The site on this bacterial GIY-YIG domain-containing protein posed a mixed chemical problem. Hydrophobic side chains lay among charged residues and exposed backbone groups, so a binder had to cover greasy surface without leaving polar atoms cut off from water and unpaired.

Target sequence: MATNFYYVYALKDPRRSPAIPFYIGKGTGSRAFDHLIKPDNTEKYKRIKEIESSNSKVIIDILVDDLDESQALKIEAELISAFGTTSTGGILTNAIIPSGLGTNNRKGIIIPQGAIEKAQLGLELLKNSVLELVKANPNGVSNSDVASLLGLRSDYNGNQKDYLSYSILGLLLREKKIKRDKIAGRISHKEI

Starting minibinder, 63 residues: MKYFYSPRLLEAFYRLFRDTKYSSEEFIELVKNNPPEEVYEKLVKENPEGAEEFLRYLERIQR

Predicted complex (target, then binder):
Amino acid sequence: MATNFYYVYALKDPRRSPAIPFYIGKGTGSRAFDHLIKPDNTEKYKRIKEIESSNSKVIIDILVDDLDESQALKIEAELISAFGTTSTGGILTNAIIPSGLGTNNRKGIIIPQGAIEKAQLGLELLKNSVLELVKANPNGVSNSDVASLLGLRSDYNGNQKDYLSYSILGLLLREKKIKRDKIAGRISHKEI
Amino acid sequence: MKYFYSPRLLEAFYRLFRDTKYSSEEFIELVKNNPPEEVYEKLVKENPEGAEEFLRYLERIQR
Repeated sequence: MATNFYYVYALKDPRRSPAIPFYIGKGTGSRAFDHLIKPDNTEKYKRIKEIESSNSKVIIDILVDDLDESQALKIEAELISAFGTTSTGGILTNAIIPSGLGTNNRKGIIIPQGAIEKAQLGLELLKNSVLELVKANPNGVSNSDVASLLGLRSDYNGNQKDYLSYSILGLLLREKKIKRDKIAGRISHKEI
Repeated sequence: MKYFYSPRLLEAFYRLFRDTKYSSEEFIELVKNNPPEEVYEKLVKENPEGAEEFLRYLERIQR
């Protein structure tokens, strides 16, 4: 059943000419416009208030519409990756990077533009792929099922290992998107 | 929202709104509680110069 109610949009700062995007999002209905009236502590909202305090109004552009959720997610992620975020040297205020990233960089390590966004996009896609597999199998899947079926096995000293899938499942568990059951000594993962 | 607004129609109304004295809260209240015909009339009253561009934009997105 087709559900093409999603769109991808940009919030742009009109204080520059041409206007500069500072936030990329996806949504349905009035989502893009709701940002104007929903206070929070995000950098996106702070930027909206800065623009308003200068007697300007945020520009809101619908970049593409008539999308399903999967299409919108993919396009949103590609655009965020292309522009980059302010925390990684780009221009977007999107909060796509987990809060712990900031101060671990040693002096002299160069982070190429877009590298963090690409890493986070890849991580999001892996998490979504694994979550979809778990959801499709209500009787549960093991770590080795995930690794073999999604092609995520790795080599370690000549042995195939399931470390990547294990780590992704761990993230989903910590985020409370799945649960772990132990039946007859075997561990499986199910949607909550 | 009491009335259906496509994303493109919301965008077009927002472009009209930006050159009015309405606040963001007033804009959101207008589109959530009024049919498009009434929102158009109110926004064009405050931004009559924007009416031609609004109609031109709607014509463009119907193609």

Every structure here was computer-generated, and all effects on binding were predicted from those models rather than measured. The binder's first helix ran alongside target residues K57 to D65, while its second faced target F33, L36 and I37. Each mutant was made from the template, meaning the best design so far. Residues belong to the binder unless marked as the target's.

## Mutant 1: R8S/I61L

R8S/I61L was predicted to weaken binding. In helix 1, R8 had packed against target I62 and D65, hydrogen-bonding to the backbone of the former and forming a salt bridge with the latter. The short serine only grazed target D65. Position 61, in helix 4, made no lasting target contact either way, so losing the arginine seemed the likelier cause, although the changes were not separated.

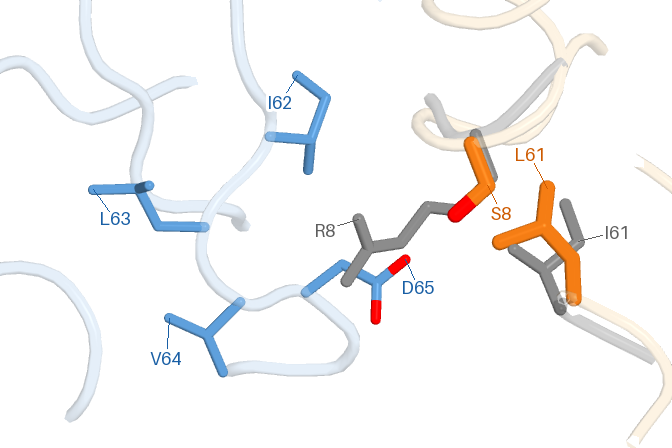
R8S/I61L near target I62 and D65, with old side chains in gray, new ones in orange and target residues in blue. Only one of the repeated predictions is pictured each time, with dashes for its possible hydrogen bonds; a bond that most other predictions lack is treated as absent in the text.

## Mutant 2: F17Y/S24E

With F17Y/S24E, predicted affinity was far lower. F17 in helix 1 had rested against target K57, whereas the tyrosine found no stable partner. In helix 2, glutamate kept the serine's contact with target L36 but replaced a hydrogen bond to target E52 with a close approach of negative charges. E11 and R18 also lost bonds to the target backbone. Repulsion may have shifted the binder, but this pair alone could not assign blame.

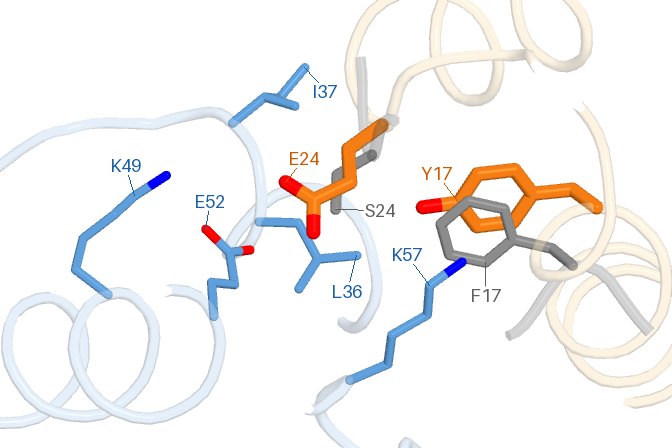
F17Y/S24E with target L36, I37, K49, E52 and K57.

## Mutant 3: Y14F

Y14F came out far behind in the prediction. From helix 1, Y14 had nestled among target F33, L36, V58 and I60 and hydrogen-bonded to the backbone of target V58. Phenylalanine lacks only the hydroxyl, yet the mutant could not be placed reliably on the target. This suggested that the hydroxyl helped fix the ring in its hydrophobic patch.

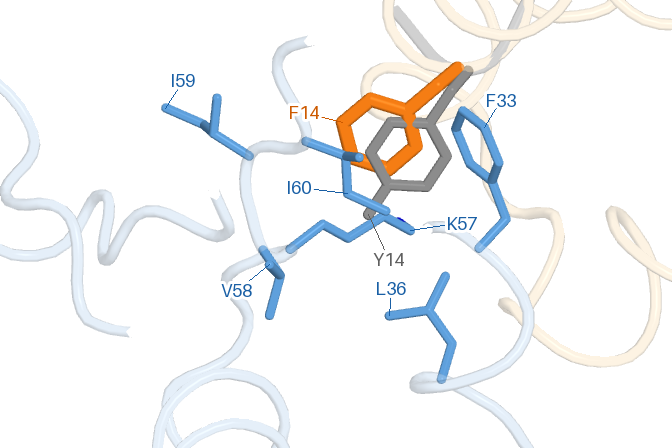
Y14F laid onto the template's pose, with target F33, L36, V58 and I60.

## Mutant 4: F27E

The modelled interaction became much weaker with F27E. F27 in helix 2 had only brushed target F33, but no dependable binding arrangement emerged without it. Lost target contact hardly explained this. The ring may have supported the binder's own core, where a charged carboxylate would be costly to bury.

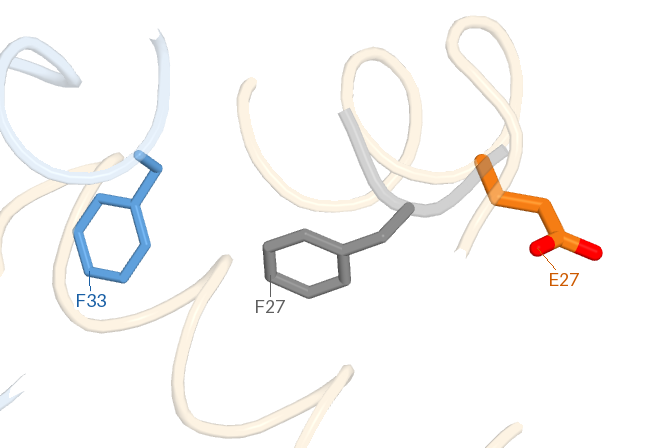
F27E superimposed on the template's pose beside target F33.

## Mutant 5: R8K/F17K

Predicted affinity decreased with R8K/F17K. K8 still touched target I62 but made neither the backbone hydrogen bond nor the salt bridge to target D65, so positive charge alone apparently could not replace arginine's branched set of donors. K17 lost contact with target K57, a like charge, and R18 let go of the neighboring target backbone. Either change could have contributed.

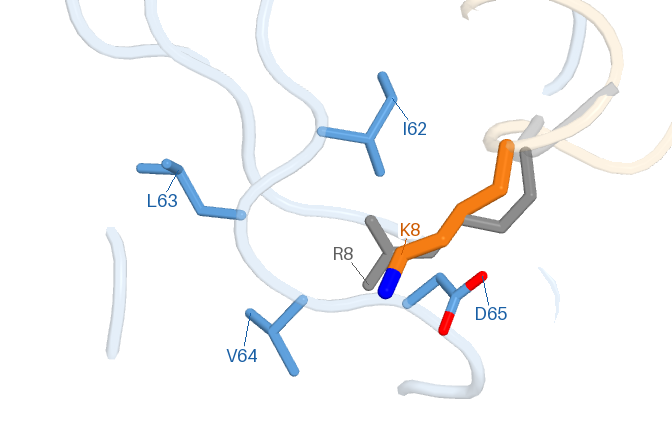
R8K beside target I62, L63, V64 and D65.

## Mutant 6: R18Q

R18Q left predicted affinity about the same. At the end of helix 1, arginine had leaned on target K57 and bonded to the backbone of target K57 and V58. Glutamine kept the packing and hydrogen bonds to both residues, suggesting that polar bonding mattered more here than charge. The change was not carried forward.

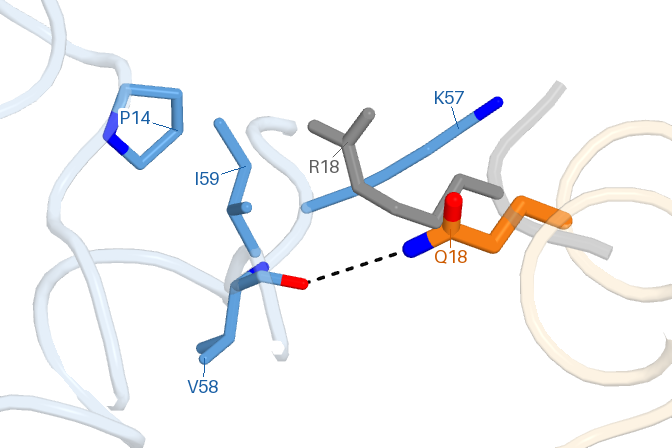
R18Q with target P14, K57, V58 and I59.

## Mutant 7: R8F

R8F was predicted to weaken binding greatly. The ring lay against target I62 and D65, as arginine had, but could supply neither the hydrogen bond nor the salt bridge. L10, F17 and R18 also lost contacts farther along the helix. Filling this space without pairing its polar groups appeared to be a poor trade.

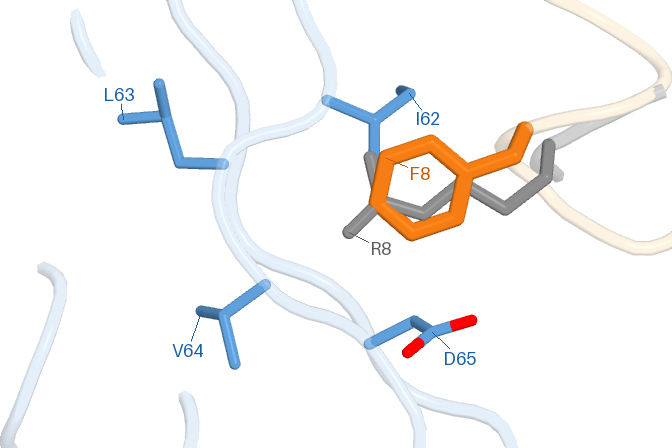
R8F next to target I62 through D65.

## Mutant 8: R18Y/S24L

Predicted affinity decreased sharply for R18Y/S24L. The original side chains had both made hydrogen bonds, R18 to the backbone of target K57 and V58, and S24 to target E52. A rigid ring and a larger, nonpolar leucine may have fitted these polar spots badly, but the complex was too uncertain to show which mattered.

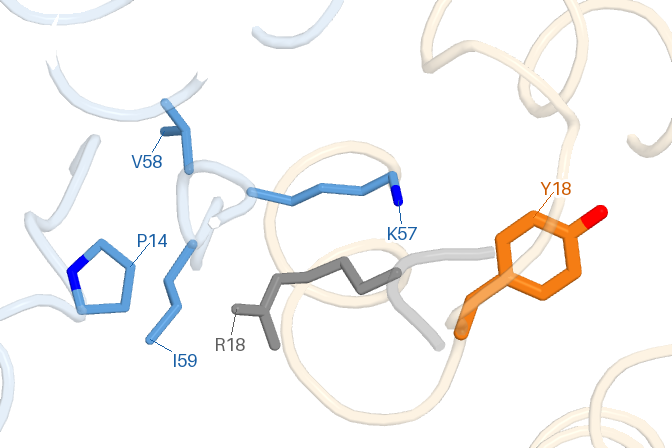
R18Y laid onto the template's pose, with target P14, K57, V58 and I59.

## Mutant 9: E11M

E11M came out behind in the prediction. E11 in helix 1 had sat close to the like charge of target D61 while hydrogen-bonding to the backbone of target I62. Methionine removed the repulsion and touched both residues, but gave up the bond, and R8 lost its packing against target I62. The hydrogen bond seemed to outweigh the awkward charge.

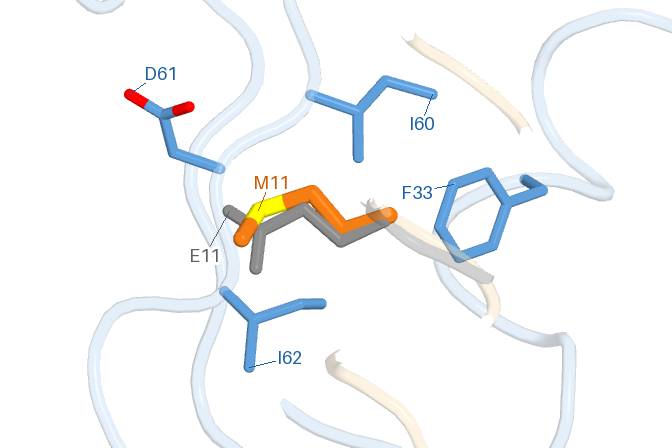
E11M among target F33, I60, D61 and I62.

## Mutant 10: F17Y

On its own, F17Y was predicted to strengthen binding, and it became the template. Tyrosine lay against target K57 as phenylalanine had, while E25 lost contact with target I37 and K32 lost its salt bridge to target D34. These contacts did not explain the gain, though a more polar ring may suit a spot beside lysine. The result pointed to S24E, alone or in combination, as the liability in mutant 2.

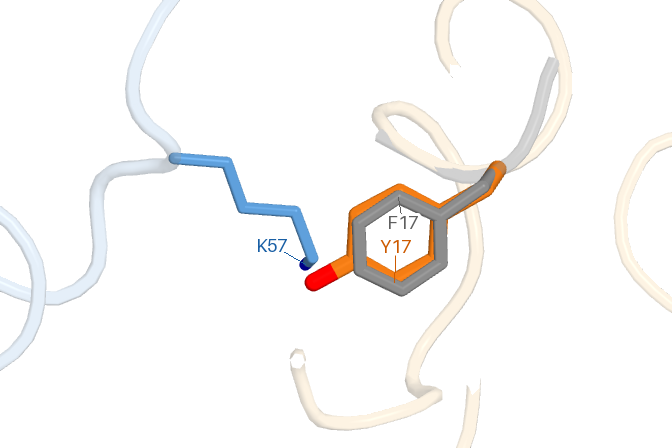
F17Y beside target K57.

## Mutant 11: Y14M

The modelled interaction got weaker when Y14M was added to the F17Y template. Methionine retained contact with target F33, L36 and I60 but lost both the packing and the hydrogen bond at target V58, and bonds around target K57 rearranged. Both replacements of Y14 thus pointed to the value of its hydroxyl. Flexibility may explain why methionine still allowed a defined complex.

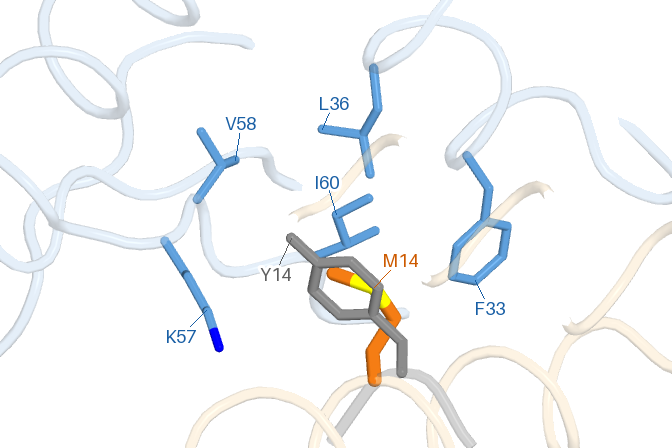
Y14M with target F33, L36, K57, V58 and I60.

## Mutant 12: P7V/S24N

P7V/S24N came out roughly level in the prediction and was not kept. Early in helix 1, valine preserved proline's contact with target Y7 and also reached target I62. Asparagine, like serine, touched target L36 and bonded to target E52, consistent with a neutral polar residue fitting there. Elsewhere, E25 regained target I37, while R18 lost target I59 and T20 lost its backbone bond to target K57.

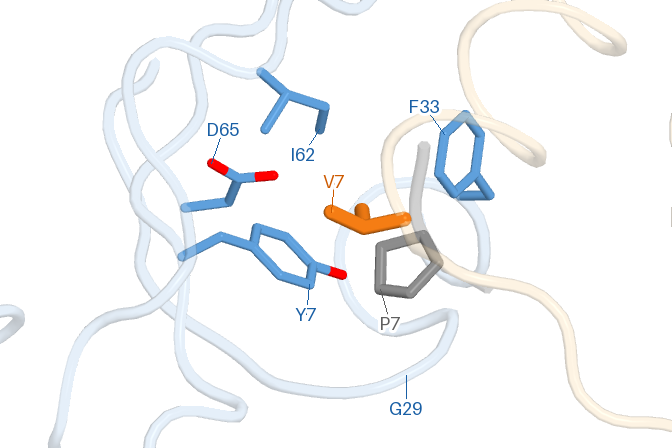
P7V with target Y7, G29, F33, I62 and D65.

## Mutant 13: P7V

Predicted affinity was essentially unchanged by P7V alone. The branched side chain again spanned target Y7 and I62, where proline had met only the tyrosine, and E25 again touched target I37. The extra hydrophobic contact was apparently too little to matter by itself, so the template kept its proline.

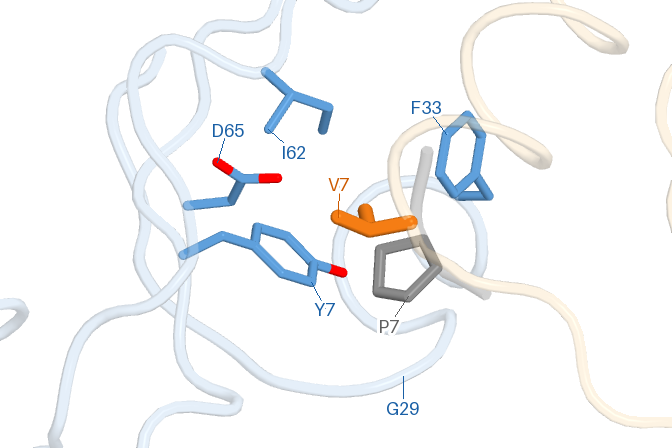
P7V near target Y7 and I62.

## Mutant 14: E11W

With E11W, predicted affinity was lower. Tryptophan packed against target D61 and I62 and bonded to the target backbone at I60 instead of I62. R8 lost its hold on target I62 while gaining a salt bridge to target D66, and R15 lost its bridge to target D61. The bulky indole seemed to disturb more of the polar network than it replaced.

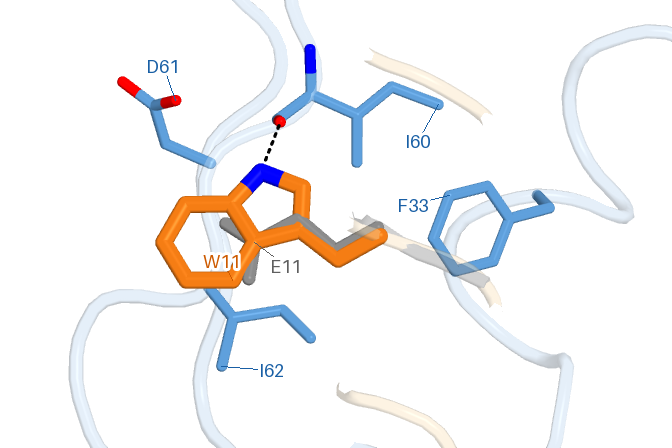
E11W among target F33, I60, D61 and I62.

## Mutant 15: P7V/I61V

Predicted affinity increased with P7V/I61V, and both changes were kept. V7 added target I62 to the existing contact with target Y7, while neither residue at position 61 steadily touched the target. Since P7V alone had been neutral, the gain seemed to require I61V, by itself or together with V7. The contacts did not show why, although altered packing within the binder was one possibility.

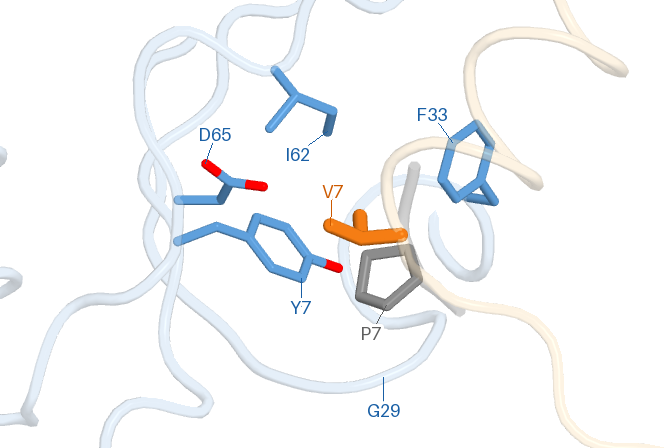
P7V shown against target Y7, F33, I62 and D65.

## The final design

The best design carried P7V/F17Y/I61V. Its predicted affinity was far higher than that of the start, and its interface was modelled with confidence.

Final sequence: MKYFYSVRLLEAFYRLYRDTKYSSEEFIELVKNNPPEEVYEKLVKENPEGAEEFLRYLERVQR

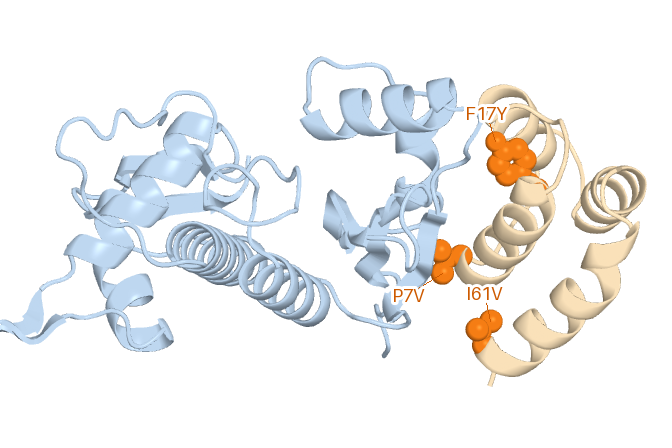
The final complex, with the target in pale blue, the binder in pale orange and the P7V/F17Y/I61V side chains as orange spheres.

## What this target wants

The predictions favored a first helix that paired the target's exposed backbone while covering nearby hydrophobic side chains. Three residues beat every replacement tried: R8, linking the backbone of target I62 with target D65; E11, bonding to the backbone of target I62; and Y14, covering target F33, L36 and I60 while bonding to target V58. L10 and I28 added packing around target F33, though neither was varied.

Around these, the models preferred tyrosine at 17 and accepted arginine or glutamine at 18, serine or asparagine at 24, and proline or valine at 7. Valine at 61 was favored alongside V7. They argued against trading hydrogen bonds for bulk at 8 or 11, removing the hydroxyl at 14, replacing F27 with an acid and, less directly, placing a negative charge at 24 beside target E52.